# Side-chain substitutions at the interface between a nanobody and a Pseudomonas HigB-like toxin

The starting design was a nanobody (VHH) modelled against a largely helical, acidic surface of a HigB-like toxin from Pseudomonas. All structures and binding outcomes described here were computed by prediction, not measured.

Target sequence: MLTSKSFKSKALKRLNSGDVSKVHPDHVEVIQDILAIMKATSALQDVDLPGMRLHSWKGGGDKKAKTWSLDVSGNFRLLFKHDKETGLFYDLDYDDPH

Starting nanobody sequence: QVQLVESGGGMVQPGGSLRLSCAASGFTVHSVIMSWVRRAPGKGPEWVSTIFGSRGYTSYADSVKGRFTISRDNAKNTLYLQMNSLKPEDTALYYCTANITVTVGGGVRVMTYWGQGTQVTVSS

Predicted complex (target, then binder):
């Protein structure tokens, strides 16, 4: 599940509302499809897509909540947290060199 | 029922071409994320290519970029992989996958379905 408060990244928040201008064109449809899955499901494993290497992110979340990573492209990641009890995906962030 | 059936594999010399097909049933190919994944002897699965969304954006692994083309025919409900300039390292069992929204036990899930695979062998 996603809410309007799920987004840490302003670029992803704009993308979720239809503004693609802040996201690299090659990543737009990839990220839109991931967001559609996150809106539809409560289950973390449902975002474990071929080629995206869902895994825990080493640099964050070890004190409070685990941060997860999906490979959008070679160097770019979609980062997020997941609440097992509510099924909420939150703190969505995106590493894209502009 | 969801089914994915791959075909079109075979033996080919280096530099040759093959077209793989994945006949889908139980869903429409343009409504879901679909991928090709391959498994070489003694190795784990390696992602090859994905086609996204209704607009059909495509993505490729670096190892196949410029040589392979993923496409779909919505009227035939079929996914394709055109493989050109084949190399011995492309030898693998090639699987078609789909990520499909389903209702299970009163909840909504997005599940990955796999076909049986079709063998591609590139040998001189």
């Amino acid at each position: 599940m996603l809410t309007s408060k799920s987004f840490k990244s302003k670029a992803l928040k704009r993308l979720n509302s239809g503004d693609v201008s802040k996201v690299h064109p090659d990543h737009v449809e990839v990220i839109q499809d991931i967001l559609a899955i996150m809106k539809a499901t409560s289950a973390l494993q449902d975002v474990d897509l071929p080629g995206m290497r869902l895994h825990s992110w080493k640099g964050g979340g070890d004190k409070k909540a685990k941060t997860w990573s999906l490979d959008v492209s070679g160097n770019f990641r979609l980062l997020f947290k997941h609440d097992k009890e509510t099924g909420l995906f939150y703190d969505l962030d995106y590493d894209d060199p502009h | 029922q969801v089914q994915l059936v791959e075909s079109g594999g075979g033996m080919v010399q280096p530099g040759g071409s093959l077209r793989l097909s994945c006949a889908a049933s139980g869903f429409t190919v343009h409504s879901v994320i679909m991928s090709w994944v391959r498994r070489a002897p003694g190795k784990g699965p390696e992602w090859v290519s994905t086609i996204f969304g209704s607009r059909g954006y495509t993505s490729y692994a670096d190892s196949v970029k410029g040589r392979f083309t993923i496409s779909r025919d919505n009227a035939k409900n079929t996914l394709y992989l055109q493989m050109n300039s084949l190399k011995p390292e492309d030898t693998a069992l090639y699987y078609c996958t789909a990520n499909i929204t389903v209702t299970v036990g009163g909840g909504v899930r997005v599940m990955t379905y796999w076909g049986q695979g079709t063998q591609v062998t590139v040998s001189s």

Residues are numbered sequentially along each chain, not by an antibody scheme. The nanobody's CDR2 lay along a target helix, with F52 against target V30 and D33, and Y57 against target D26, E29 and V30. In the same loop, G53 made a backbone hydrogen bond to D33 and R55 formed a salt bridge with E29. From CDR1, I33 also touched target D33, while S35 and framework W47 met the target loop around P50. CDR3 placed N99 against target L49, and ran V108, R109 and V110 across a patch spanning target I37 to D46.

Each candidate carried one substitution in the template, meaning the best design up to that point, and was compared with it.

## CDR3 and the patch around target D46

Substitution of T to I at position 112 was predicted to be deleterious. This CDR3 threonine had no persistent target contact, and the isoleucine candidate could not be placed reliably on the toxin, so the contacts did not explain the result.

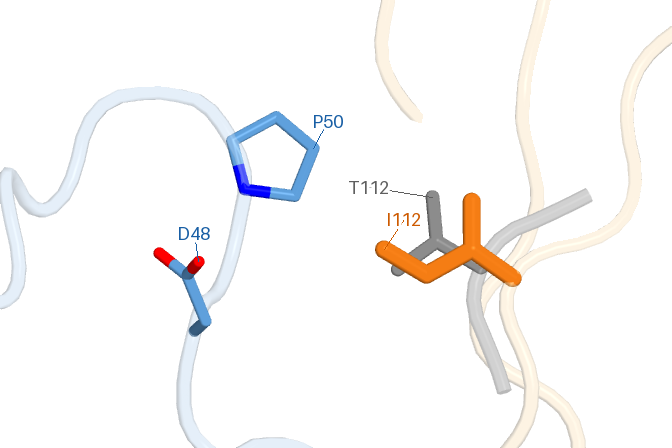
T to I at position 112 near target D48 and P50, with the old side chain gray, the new one orange and target residues blue. Each close-up shows one of several predicted models, with close polar atoms joined by dashes; some don't hold up in repeat predictions, and the text doesn't count them.

Changing R to S at position 109 sharply decreased predicted affinity. The arginine had rested against target A43 and D46 and formed a salt bridge with the latter, whereas the serine candidate had no dependable binding geometry. Serine is short and uncharged, so it probably replaced neither the packing nor the charge pairing.

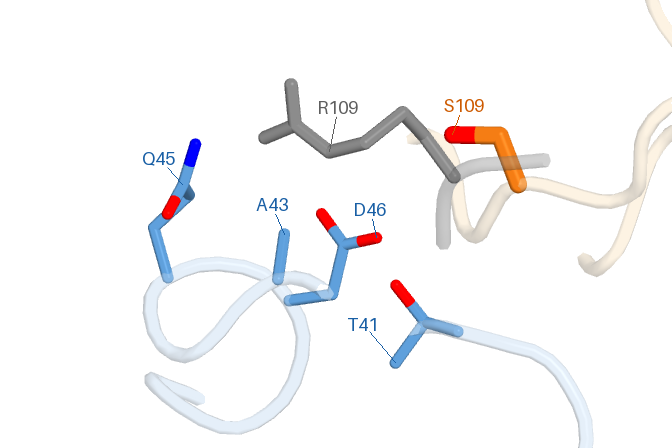
R to S at position 109, with target T41, A43, Q45 and D46.

The candidate with R to G at position 109 was strongly disfavored by the calculation. Glycine left no side chain to reach target A43 or D46, and no reliable complex emerged. Added loop flexibility may have compounded the loss.

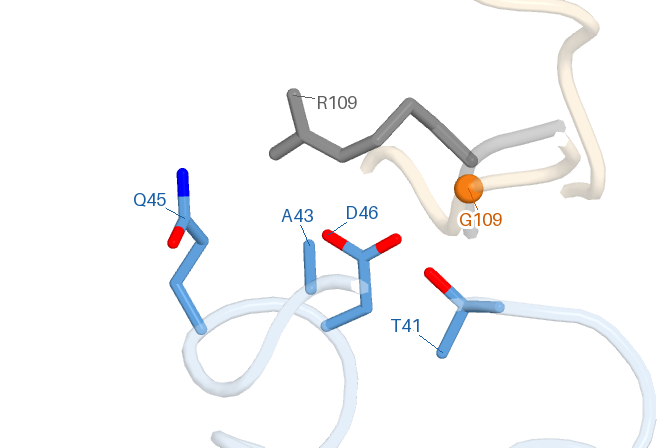
R to G at position 109, overlaid on the template's pose beside target T41, A43, Q45 and D46.

Substitution of R to N at position 109 was predicted to be highly deleterious. Asparagine can donate hydrogen bonds, but lacks the length and charge with which arginine engaged target D46. Its placement was uncertain, and polarity alone appeared insufficient.

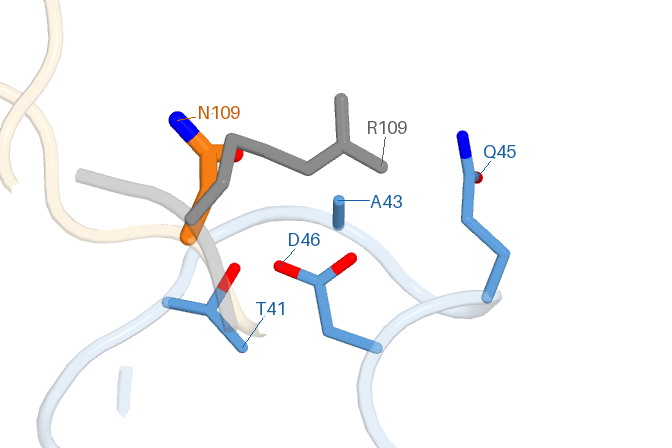
R to N at position 109, overlaid on the template's pose beside target T41, A43, Q45 and D46.

With R to Y at position 109, predicted affinity decreased steeply. No trustworthy pose was obtained, suggesting that a large aromatic ring could not stand in for a flexible cation beside target D46.

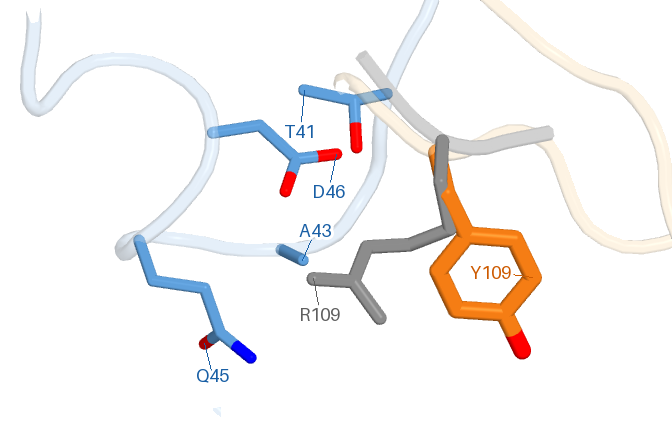
R to Y at position 109, overlaid on the template's pose beside target T41, A43, Q45 and D46.

Exchanging V to M at position 110 was strongly disfavored by the calculation. The valine had nestled against target I37 and D46, with a backbone hydrogen bond to D46, while the methionine candidate's pose was unresolved. Both residues are hydrophobic, so valine's compact, branched shape probably mattered.

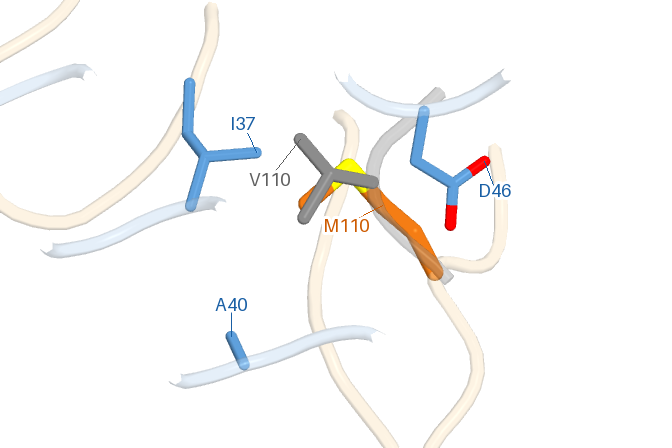
V to M at position 110, with target I37, A40 and D46.

Substitution of V to I at position 108 decreased predicted affinity. V108 had contacted target A40 and made a backbone hydrogen bond to T41. Isoleucine adds only one methylene group, yet the candidate could not be positioned with confidence, which suggested a preference for the smaller residue.

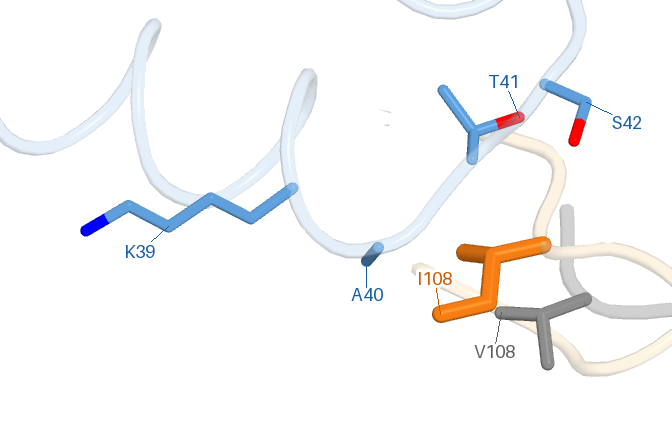
V to I at position 108, overlaid on the template's pose beside target K39, A40, T41 and S42.

## CDR2, CDR1 and the acidic helix

The change of R to G at position 55 was predicted to be neutral, and the starting design remained the template. Arginine had packed and paired with target E29, whereas glycine only grazed it. This salt bridge apparently contributed little, as can happen when the cost of shedding water offsets the attraction between charges.

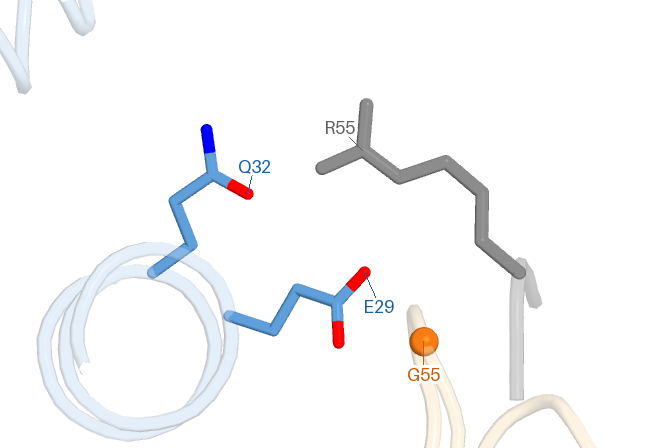
R to G at position 55, with target E29 and Q32.

Substitution of Y to K at position 57 greatly increased predicted affinity, and this candidate became the template. Lysine kept tyrosine's contacts with target D26 and E29 but not V30, and both K57 and neighboring G56 gained backbone hydrogen bonds to E29. A positive charge plausibly suited these acidic residues, and removing the ring may have let the loop settle against the helix.

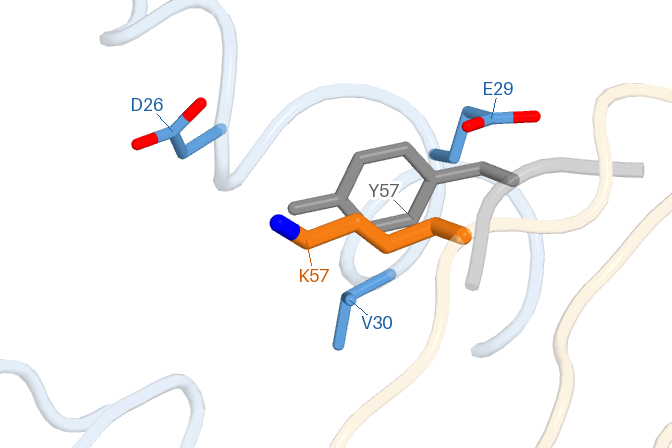
Y to K at position 57, with target D26, E29 and V30.

Changing H to G at position 30 left predicted affinity about the same and was not carried forward. Neither residue at this CDR1 position engaged the target consistently. The contact between nanobody K57 and target D26 disappeared without evident cost.

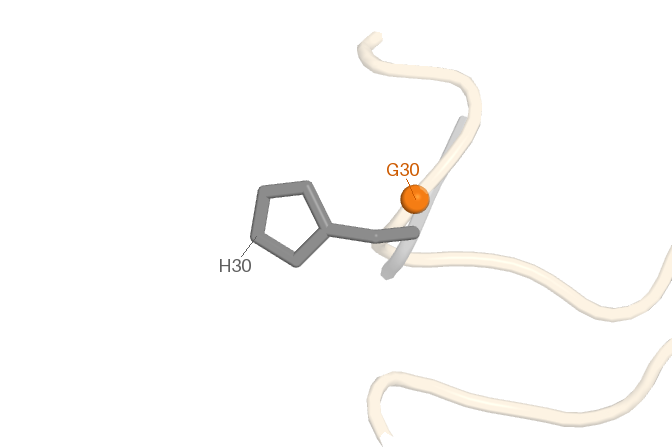
H to G at position 30, with no target residue close enough to be drawn.

## CDR3 beside target I37 and A40

The candidate with V to Y at position 110 showed a large decrease in predicted affinity. Valine's fit against target I37 and D46 gave way to an ill-defined complex. As with methionine, the larger side chain may have crowded the site and disturbed the backbone hydrogen bond.

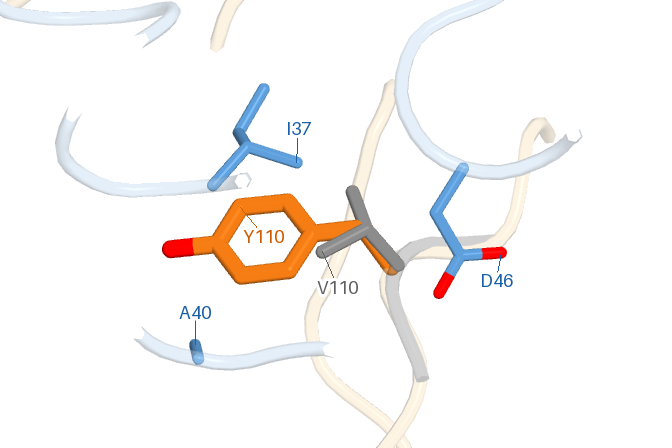
V to Y at position 110, with target I37, A40 and D46.

Substitution of V to Y at position 108 was disfavored by the calculation. Valine's packing with target A40 and backbone bond to T41 were replaced by glancing contacts with A40, T41 and S42, and nanobody K57 lost its contact with target D26. The ring seemingly could not sit as closely as valine had.

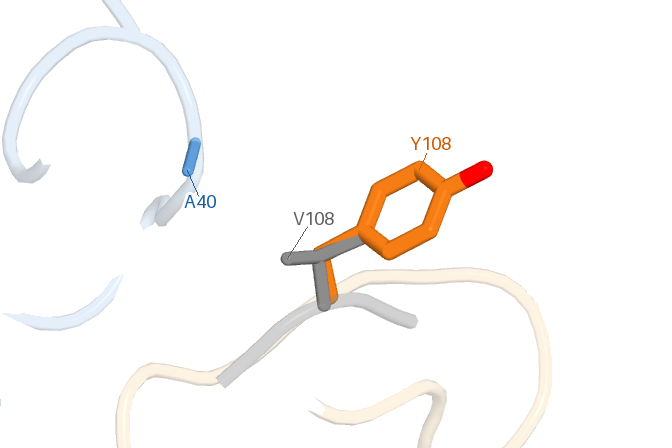
V to Y at position 108, with target A40.

Exchanging G to V at position 107 was predicted to be beneficial, and V107 joined K57 in the template. Neither residue made a lasting target contact, so direct interactions did not account for the gain. One possibility is that valine restricted the backbone just ahead of the contacting segment, V108 to V110.

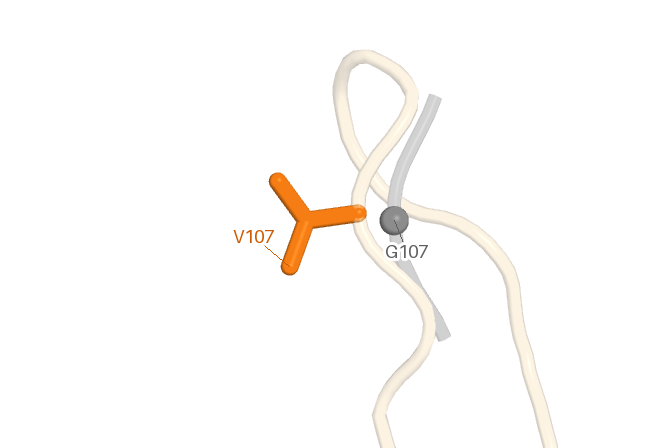
G to V at position 107, with no target residue close enough to be drawn.

## CDR2 at target D33

Substitution of G to T at position 53 was favored by the calculation and entered the template. Threonine preserved glycine's backbone hydrogen bond to target D33 and added packing and a further hydrogen bond there, consistent with a hydroxyl meeting a carboxylate. Nanobody R55 lost its salt bridge to target E29, an interaction that had already appeared dispensable.

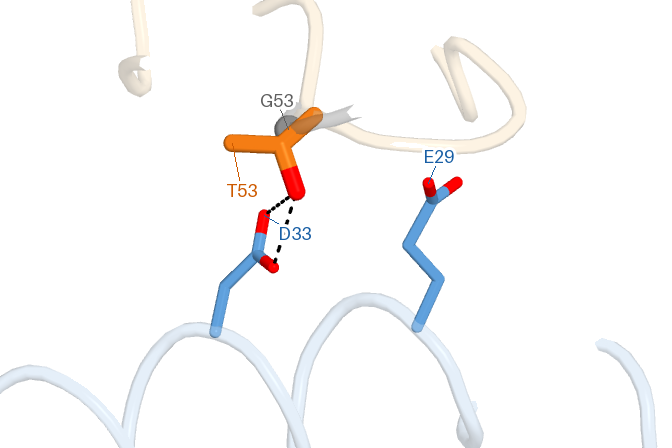
G to T at position 53, with target E29 and D33.

## CDR3 along target D46 to P50

With N to H at position 99, predicted affinity decreased. Asparagine had lain against target L49, and histidine reached both L49 and P50. The wider contact did not explain the loss, although the ring may have been harder to accommodate.

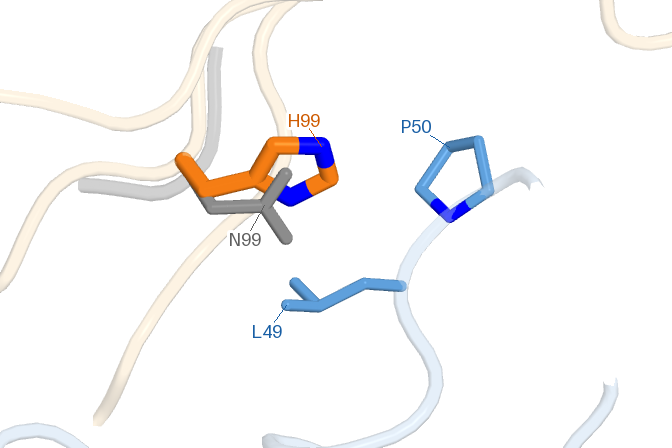
N to H at position 99, with target L49 and P50.

Substitution of R to T at position 109 was predicted to be severely deleterious. Threonine hydrogen-bonded to target D46, but the salt bridge and the packing against A43 and D46 were gone. Like the other replacements here, it pointed to a need for arginine's reach and charge, though none separated the two.

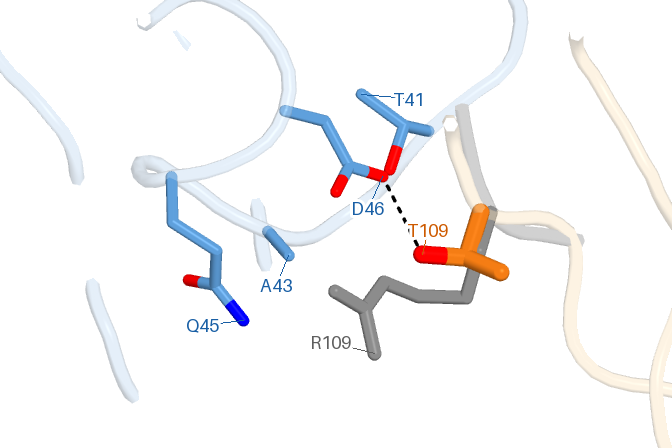
R to T at position 109, with target T41, A43, Q45 and D46.

## CDR2 at target E29 and Q32

The change of S to R at position 54 was predicted to be neutral, leaving the template unchanged. Both residues made a backbone hydrogen bond to target E29, but arginine traded serine's additional bond to E29 for one to target Q32. The exchange appeared roughly even, despite the added positive charge.

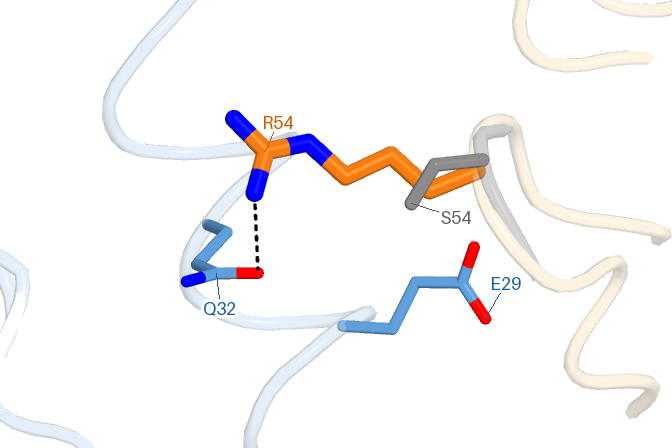
S to R at position 54, with target E29 and Q32.

## The complete interface

The best design combined Y to K at position 57, G to V at position 107 and G to T at position 53. It was strongly favored by the calculation over the starting design, and its interface was predicted with confidence.

Final nanobody sequence: QVQLVESGGGMVQPGGSLRLSCAASGFTVHSVIMSWVRRAPGKGPEWVSTIFTSRGKTSYADSVKGRFTISRDNAKNTLYLQMNSLKPEDTALYYCTANITVTVGGVVRVMTYWGQGTQVTVSS

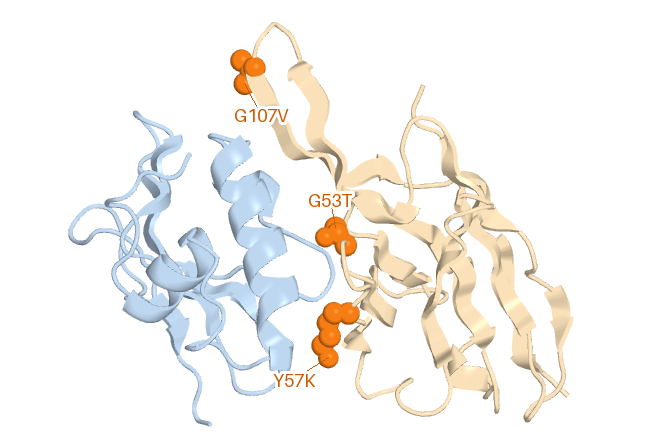
The final complex, with the target pale blue, the nanobody pale orange and side chains that differ from the start as orange spheres.

The predictions favored a binder that engaged both the acidic helix and the patch around target D46. On the helix, they preferred lysine over tyrosine at binder position 57, beside target D26 and E29, and a small hydrogen-bonding threonine at 53, facing target D33. Binder residues 54 to 57 held target E29 through backbone hydrogen bonds. Positive charge was not favored everywhere, since adding it at 54 or removing it at 55 made little difference.

In CDR3, the predictions favored arginine at 109, paired with target D46 and flanked by compact valines: V108 against target A40 and V110 against target I37. Valine was also preferred to glycine at 107, despite having no steady contact. The changes most strongly disfavored, and so the ones to avoid, were neutral residues at 109 and larger side chains at 110, followed by added bulk at 108, histidine at 99 and isoleucine at 112.